# Editing a minibinder against transcription factor Pcc1

The target is transcription factor Pcc1 from leotiomyceta.

Target sequence: MAATQPSATEFPCTLTISLPLPSHRLASSALRALEVDAELSPHVRRSFALKNPSPEDQDKGGDEGKTVLETTYKATTNRMLRVAVNGFMESLGVVLGVMEELDVNVLKESNE

Starting binder sequence: DEREALREMVEAFRRFMRAGPSDPEAVEAFYEKVMPIKFEGVNPDDDPDARELYRELGLLPPAQ

Here is the predicted structure of the unmutated complex.
């Protein structure tokens, strides 16, 4: 029963979503909002990363270019992956909508 | 600009979630403006759940 450490074959179904956002500020905000979702089932693993749009720029130290929110799901089966991705899509829709509403309001308040 | 880009993303995303693969223009806008997706270990030819995932994401034609 007690397994040694998990292997890559334990979660063979992998999907990586690269969401290019208009700025690092928005990408970071989306990451923070999505991180607060409830934990996934034991059949699914999720990770987030902020990436530069160009692979060549990944080695640069500045965060301002990290505008892509990369989300990786790893699941034990395609069924579990499908469930996880559908949930992610719903959460993302909520997060993007909130960011749009708040960003518009901030711009109106700062308009001088 | 950033505000316009975000608005376009949200519209494309909401259109895709509402219509999905039934609206080819929504699918095109979604992948142009929102996100590319990369798969490993997910083959739509071998598994009905993989096939439905591809279809739900607009990567296969709608079911007949």

All structures and binding effects described here are computed predictions, and none has been measured.

## Round 1

The binder edits are lysine 38 to arginine and glutamate 56 to aspartate. In the strand, Lys38 makes a backbone hydrogen bond with target Thr16; in helix 3, Glu56 forms a salt bridge with target Arg82. The modelled interface improves, and this becomes the parent sequence. Both interactions persist, while Arg38 packs against target Thr16 and Asp56 hydrogen-bonds to target Asn86. Either addition could explain the gain.

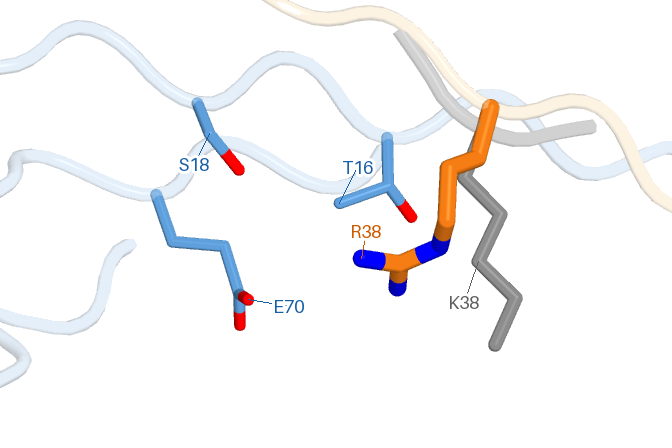
Lysine 38 (gray) to arginine (orange), with target Thr16, Ser18 and Glu70 (blue). The close-ups each come from a single predicted structure, whose polar contacts are dashed; the text follows the consensus of the predictions, so the two can differ.

## Round 2

Arginine 38 to leucine accompanies valine 42 to serine. Arg38 pairs with target Thr16, and loop residue Val42 touches target Cys13 and Asn78. The pair is predicted to be strongly deleterious and is dropped. The binder shifts, Leu38 pairs with target Ser18 instead, and Ser42 loses contact, suggesting that the strand slips out of register.

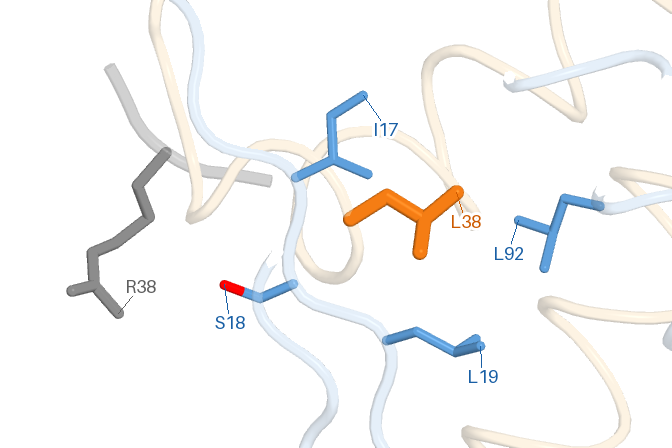
Arginine 38 to leucine near target Ile17, Ser18 and Leu19, with the old binder overlaid on the new pose.

## Round 3

Valine 42 to arginine comes with aspartate 49 to threonine. Val42 meets target Cys13 and Asn78; Asp49, in helix 3, meets target Asn78 and Arg79. The modelled interface deteriorates sharply, so the parent sequence stays. Neither replacement holds a lasting contact, which probably loosens this end of the binder.

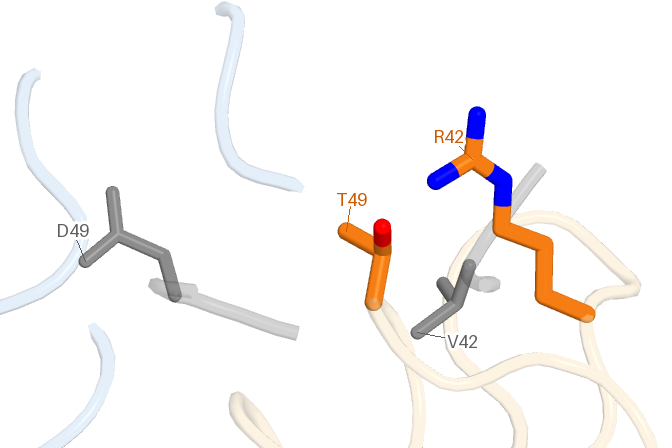
Valine 42 to arginine and aspartate 49 to threonine, with the old binder overlaid on the new pose.

## Round 4

The only edit is valine 42 to tyrosine, again beside target Cys13 and Asn78. It is predicted to be deleterious and is discarded. Tyr42 touches target Pro12 and Cys13 and hydrogen-bonds to Asn78, but binder Met35, Arg38 and Asp49 lose packing. The ring may be too bulky here.

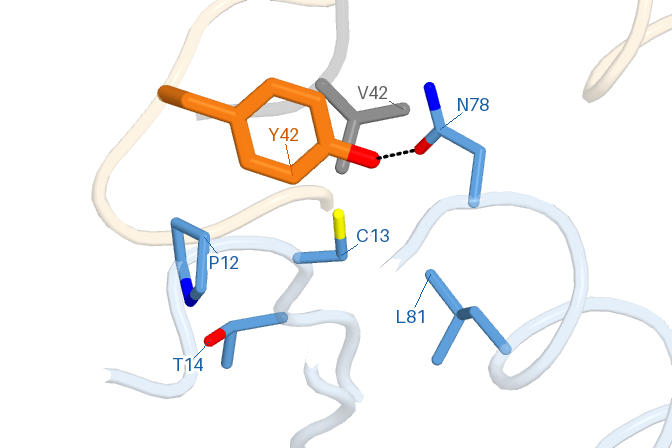
Valine 42 to tyrosine near target Pro12, Cys13 and Asn78, with the old binder overlaid on the new pose.

## Round 5

Arginine 14 to threonine replaces a helix 1 residue that forms a salt bridge with target Glu100. The edit is predicted to be beneficial and is kept. Thr14 has no stable target contact. Binder Met17, Phe30 and Val34 gain packing against target Glu90, Met89 and Ile17 respectively, while binder Met35 loses some. These mixed changes do not clearly explain the gain.

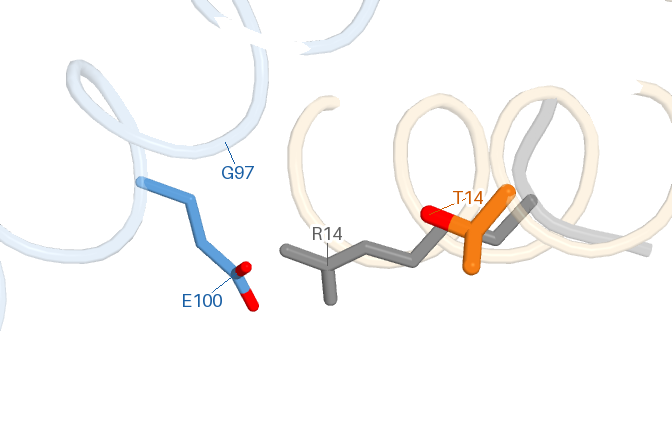
Arginine 14 to threonine, with target Gly97 and Glu100.

## Round 6

Proline 36 to threonine joins aspartate 49 to isoleucine. Pro36, in the strand, has no lasting contact; Asp49 touches target Asn78 and Arg79. The modelled interface improves, and both edits carry forward. Ile49 keeps the same partners, Thr36 makes a backbone hydrogen bond with target Ser18, and binder Met35 regains packing. Threonine's backbone NH, absent in proline, may help the strands pair.

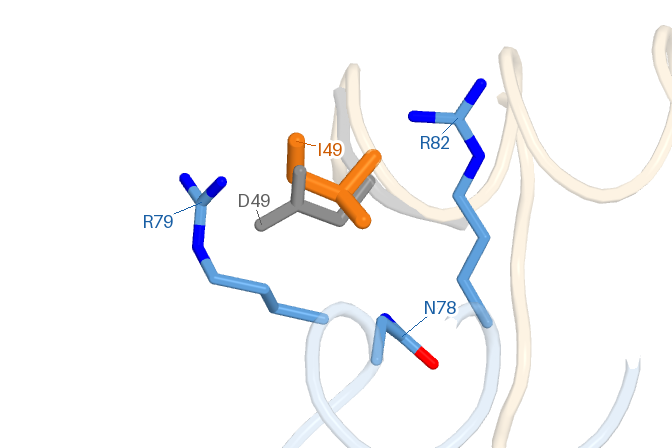
Aspartate 49 to isoleucine, with target Asn78, Arg79 and Arg82.

## Round 7

The edits are arginine 38 to lysine, opposite target Thr16, and isoleucine 49 to aspartate, against target Asn78 and Arg79. Together they are predicted to be neutral, leaving the parent sequence in place. Lys38 loses packing but keeps the backbone bond, and Asp49 retains both neighbours, which may be all these sites need.

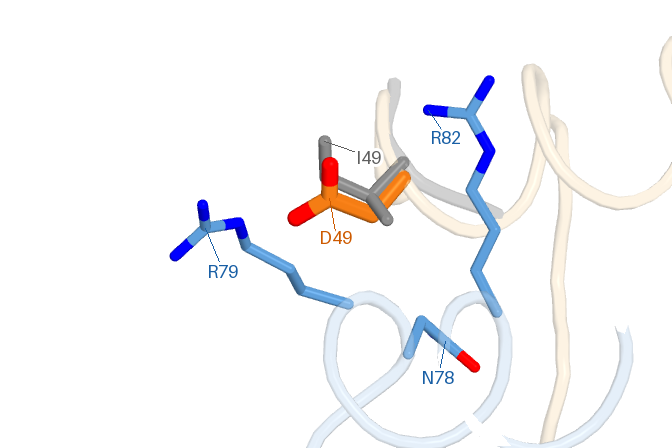
Isoleucine 49 to aspartate, with target Asn78, Arg79 and Arg82.

## Round 8

Arginine 7 to alanine is paired with leucine 53 to lysine. Arg7, in helix 1, grazes target Glu100; Leu53, in helix 3, rests against target Leu81, Arg82 and Val85. The modelled interface deteriorates markedly, and neither is kept. Ala7 still grazes Glu100, but Lys53 retains only Arg82. Lost hydrophobic packing and neighbouring positive charges are plausible causes.

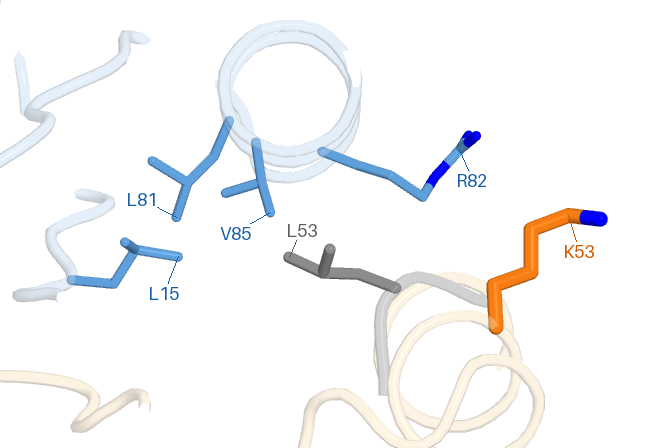
Leucine 53 to lysine, with target Leu15, Leu81, Arg82 and Val85.

## Round 9

Methionine 9 to asparagine comes with valine 34 to glutamate. Met9, in helix 1, contacts target Leu19 and Leu21; Val34, in helix 2, skims target Ser18, Leu19 and Pro20. Predicted to be strongly deleterious, the pair is dropped. Both replacements make only glancing contact, and binder Met35 loses target Leu19. Polar groups probably suit this hydrophobic patch poorly.

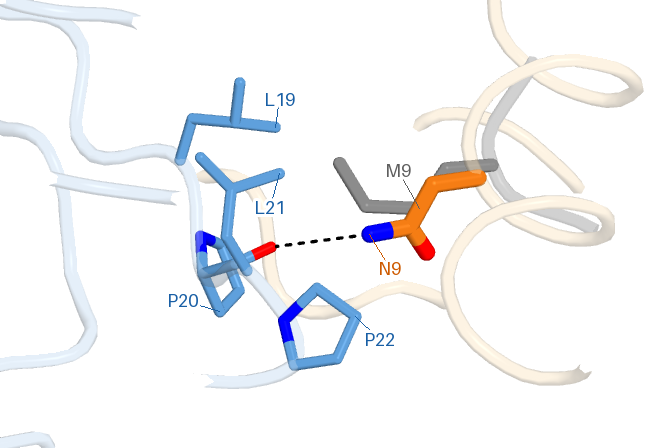
Methionine 9 to asparagine, with target Leu19, Pro20, Leu21 and Pro22.

## Round 10

Two loop residues change: methionine 35 to tryptophan and glycine 41 to leucine. Met35 lies against target Ile17, Leu19 and Met89; Gly41 brushes target Pro12, Cys13 and Asn78. The modelled interface deteriorates greatly, and the parent sequence stands. Trp35 adds target Phe88 and Leu92, and Leu41 makes little contact, while binder Phe30 and Val42 lose packing. Either larger residue may displace its neighbours.

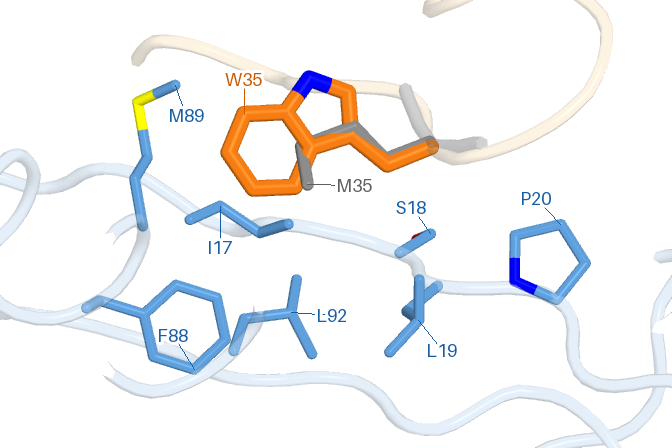
Methionine 35 to tryptophan, with target Ile17, Leu19, Phe88, Met89 and Leu92.

## Round 11

Valine 10 to tyrosine accompanies leucine 53 to tryptophan. Val10, in helix 1, touches target Leu96 and Glu100; Leu53 touches target Leu81, Arg82 and Val85. The predicted effect is neutral, and neither is adopted. Tyr10 adds target Gly97 and Trp53 adds target Leu15, but binder Asp56 loses its salt bridge and hydrogen bond. Gains and losses may cancel.

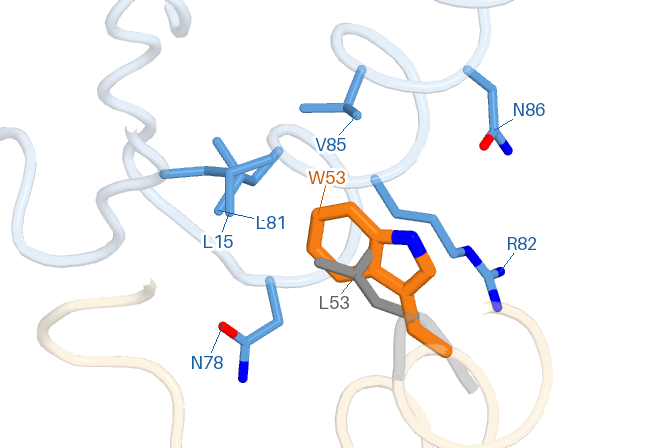
Leucine 53 to tryptophan, with target Leu15, Leu81, Arg82 and Val85.

## Round 12

Helix 3 receives alanine 50 to serine and leucine 53 to valine. Ala50 lightly contacts target Asn78; Leu53 covers target Leu81, Arg82 and Val85. The combination is predicted to be strongly deleterious and is discarded. Ser50 hydrogen-bonds to Asn78, but Val53 reaches only Arg82. As in round 8, uncovering the target's Leu81 and Val85 is a likely cost.

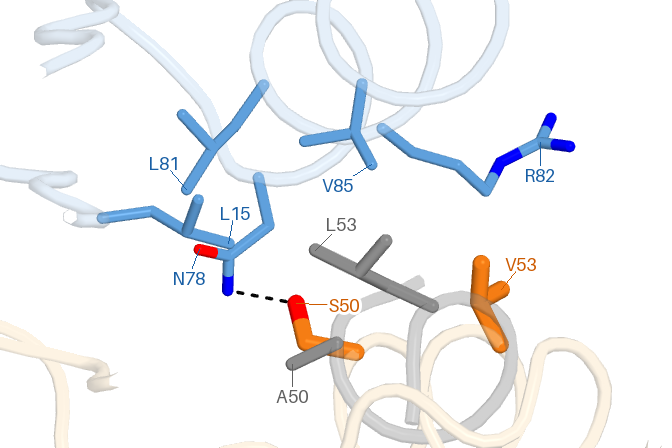
Leucine 53 to valine and alanine 50 to serine, with target Asn78, Leu81, Arg82 and Val85.

## Round 13

Phenylalanine 30 to tryptophan joins glycine 41 to valine. Phe30, in helix 2, rests on target Met89; Gly41 skims target Pro12, Cys13 and Asn78. The modelled interface deteriorates severely, so both are dropped. Trp30 contacts target Leu92 instead, and Val41 meets target Pro12. Round 10 also replaces this glycine, so the loop may need its flexibility, though neither round isolates it.

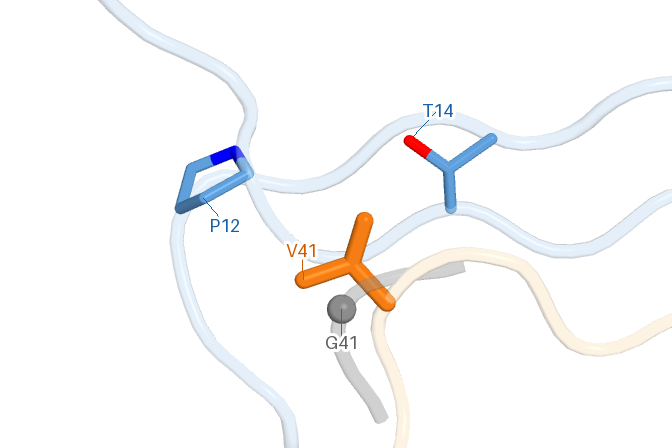
Glycine 41 to valine, with target Pro12 and Thr14.

## Round 14

Isoleucine 49 to aspartate, against target Asn78 and Arg79, is now made alone. It is predicted to be neutral, and the parent sequence keeps Ile49. Asp49 touches the same residues, which points to binder Thr36 as the likely source of the round 6 gain.

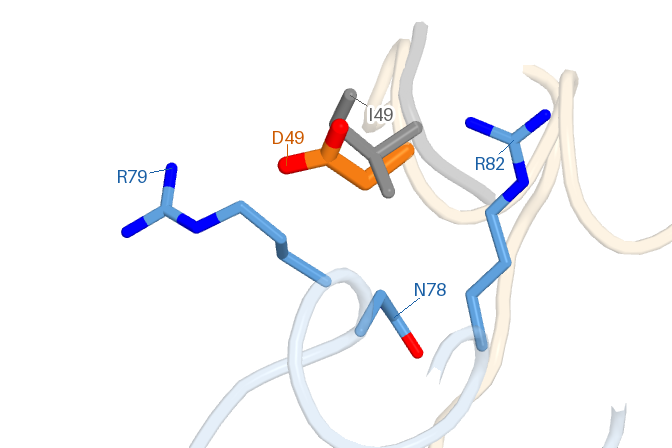
Isoleucine 49 to aspartate, beside target Asn78, Arg79 and Arg82.

## Round 15

The edits are leucine 6 to isoleucine and glutamate 40 to asparagine. Leu6, in helix 1, contacts target Leu26, Met99 and Glu100; Glu40 pairs with the backbone of target Thr14. A large deleterious effect is predicted, and neither is retained. Both replacements keep those contacts and Ile6 adds target Pro22, while binder Met9 and Val42 lose packing and others gain it. The contacts offer no clear explanation.

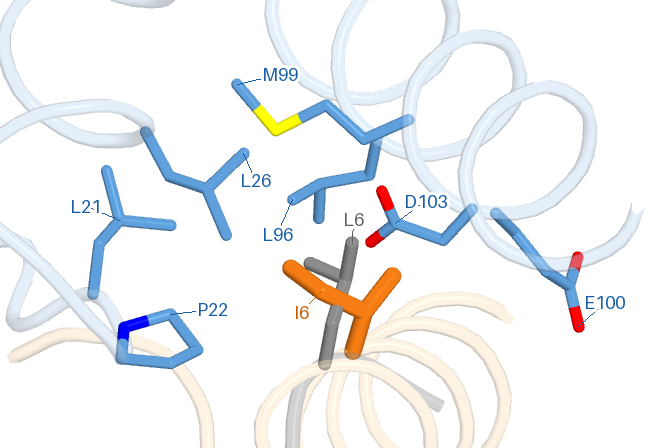
Leucine 6 to isoleucine, with target Pro22, Leu26, Met99 and Glu100.

## Round 16

Leucine 6 to methionine comes with arginine 38 to glutamate. Leu6 meets target Leu26, Met99 and Glu100; Arg38 meets target Thr16. The modelled interface is about as good as before, so the parent sequence remains. Met6 trades target Glu100 for Pro22. Glu38 keeps the backbone bond, suggesting that strand pairing matters more here than charge.

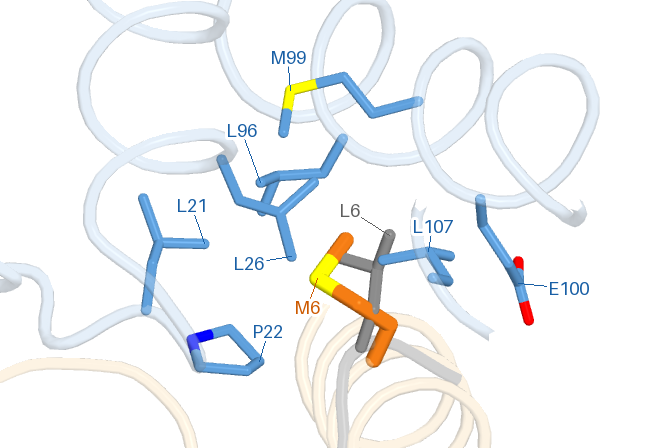
Leucine 6 to methionine, with target Pro22, Leu26, Met99 and Glu100.

## Final design

The best design is the round 6 sequence, predicted to be far better than the start. It carries Thr14, Thr36, Arg38, Ile49 and Asp56.

Final binder sequence: DEREALREMVEAFTRFMRAGPSDPEAVEAFYEKVMTIRFEGVNPDDDPIARELYRDLGLLPPAQ

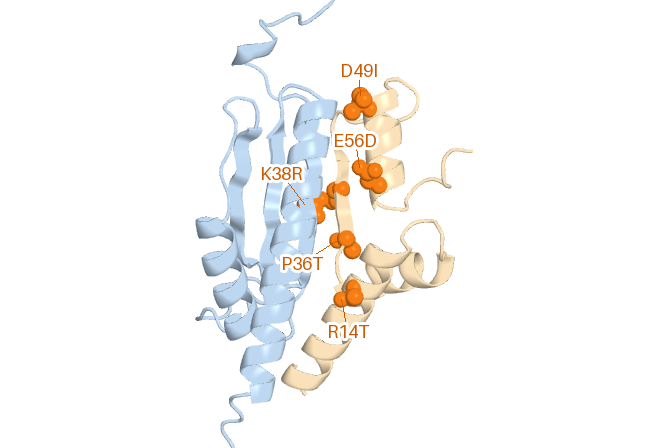
The final complex, with the target pale blue, the binder pale orange and side chains that differ from the start as orange spheres.

## What Pcc1 wants from a binder

The predictions favor hydrophobic side chains at binder positions 6, 9, 10, 13, 30 and 35, covering the target surface around Leu19, Leu26, Met89 and Leu96. They also favor a binder strand at positions 36 to 40, paired with target Ser18, Thr16 and Thr14, with threonine rather than proline at 36. In helix 3, binder position 53 appears to need a hydrophobe long enough to reach target Leu81 and Val85, while binder Asp56 engages target Arg82 and Asn86.

Elsewhere in the binder, threonine is favored over arginine at 14, position 38 tolerates either charge, and 49 accepts isoleucine or aspartate. The predictions argue against tyrosine in place of Val42. On the weaker evidence of paired edits, they also argue against replacing Gly41, putting polar residues at 9 or 42, and making position 53 short or charged.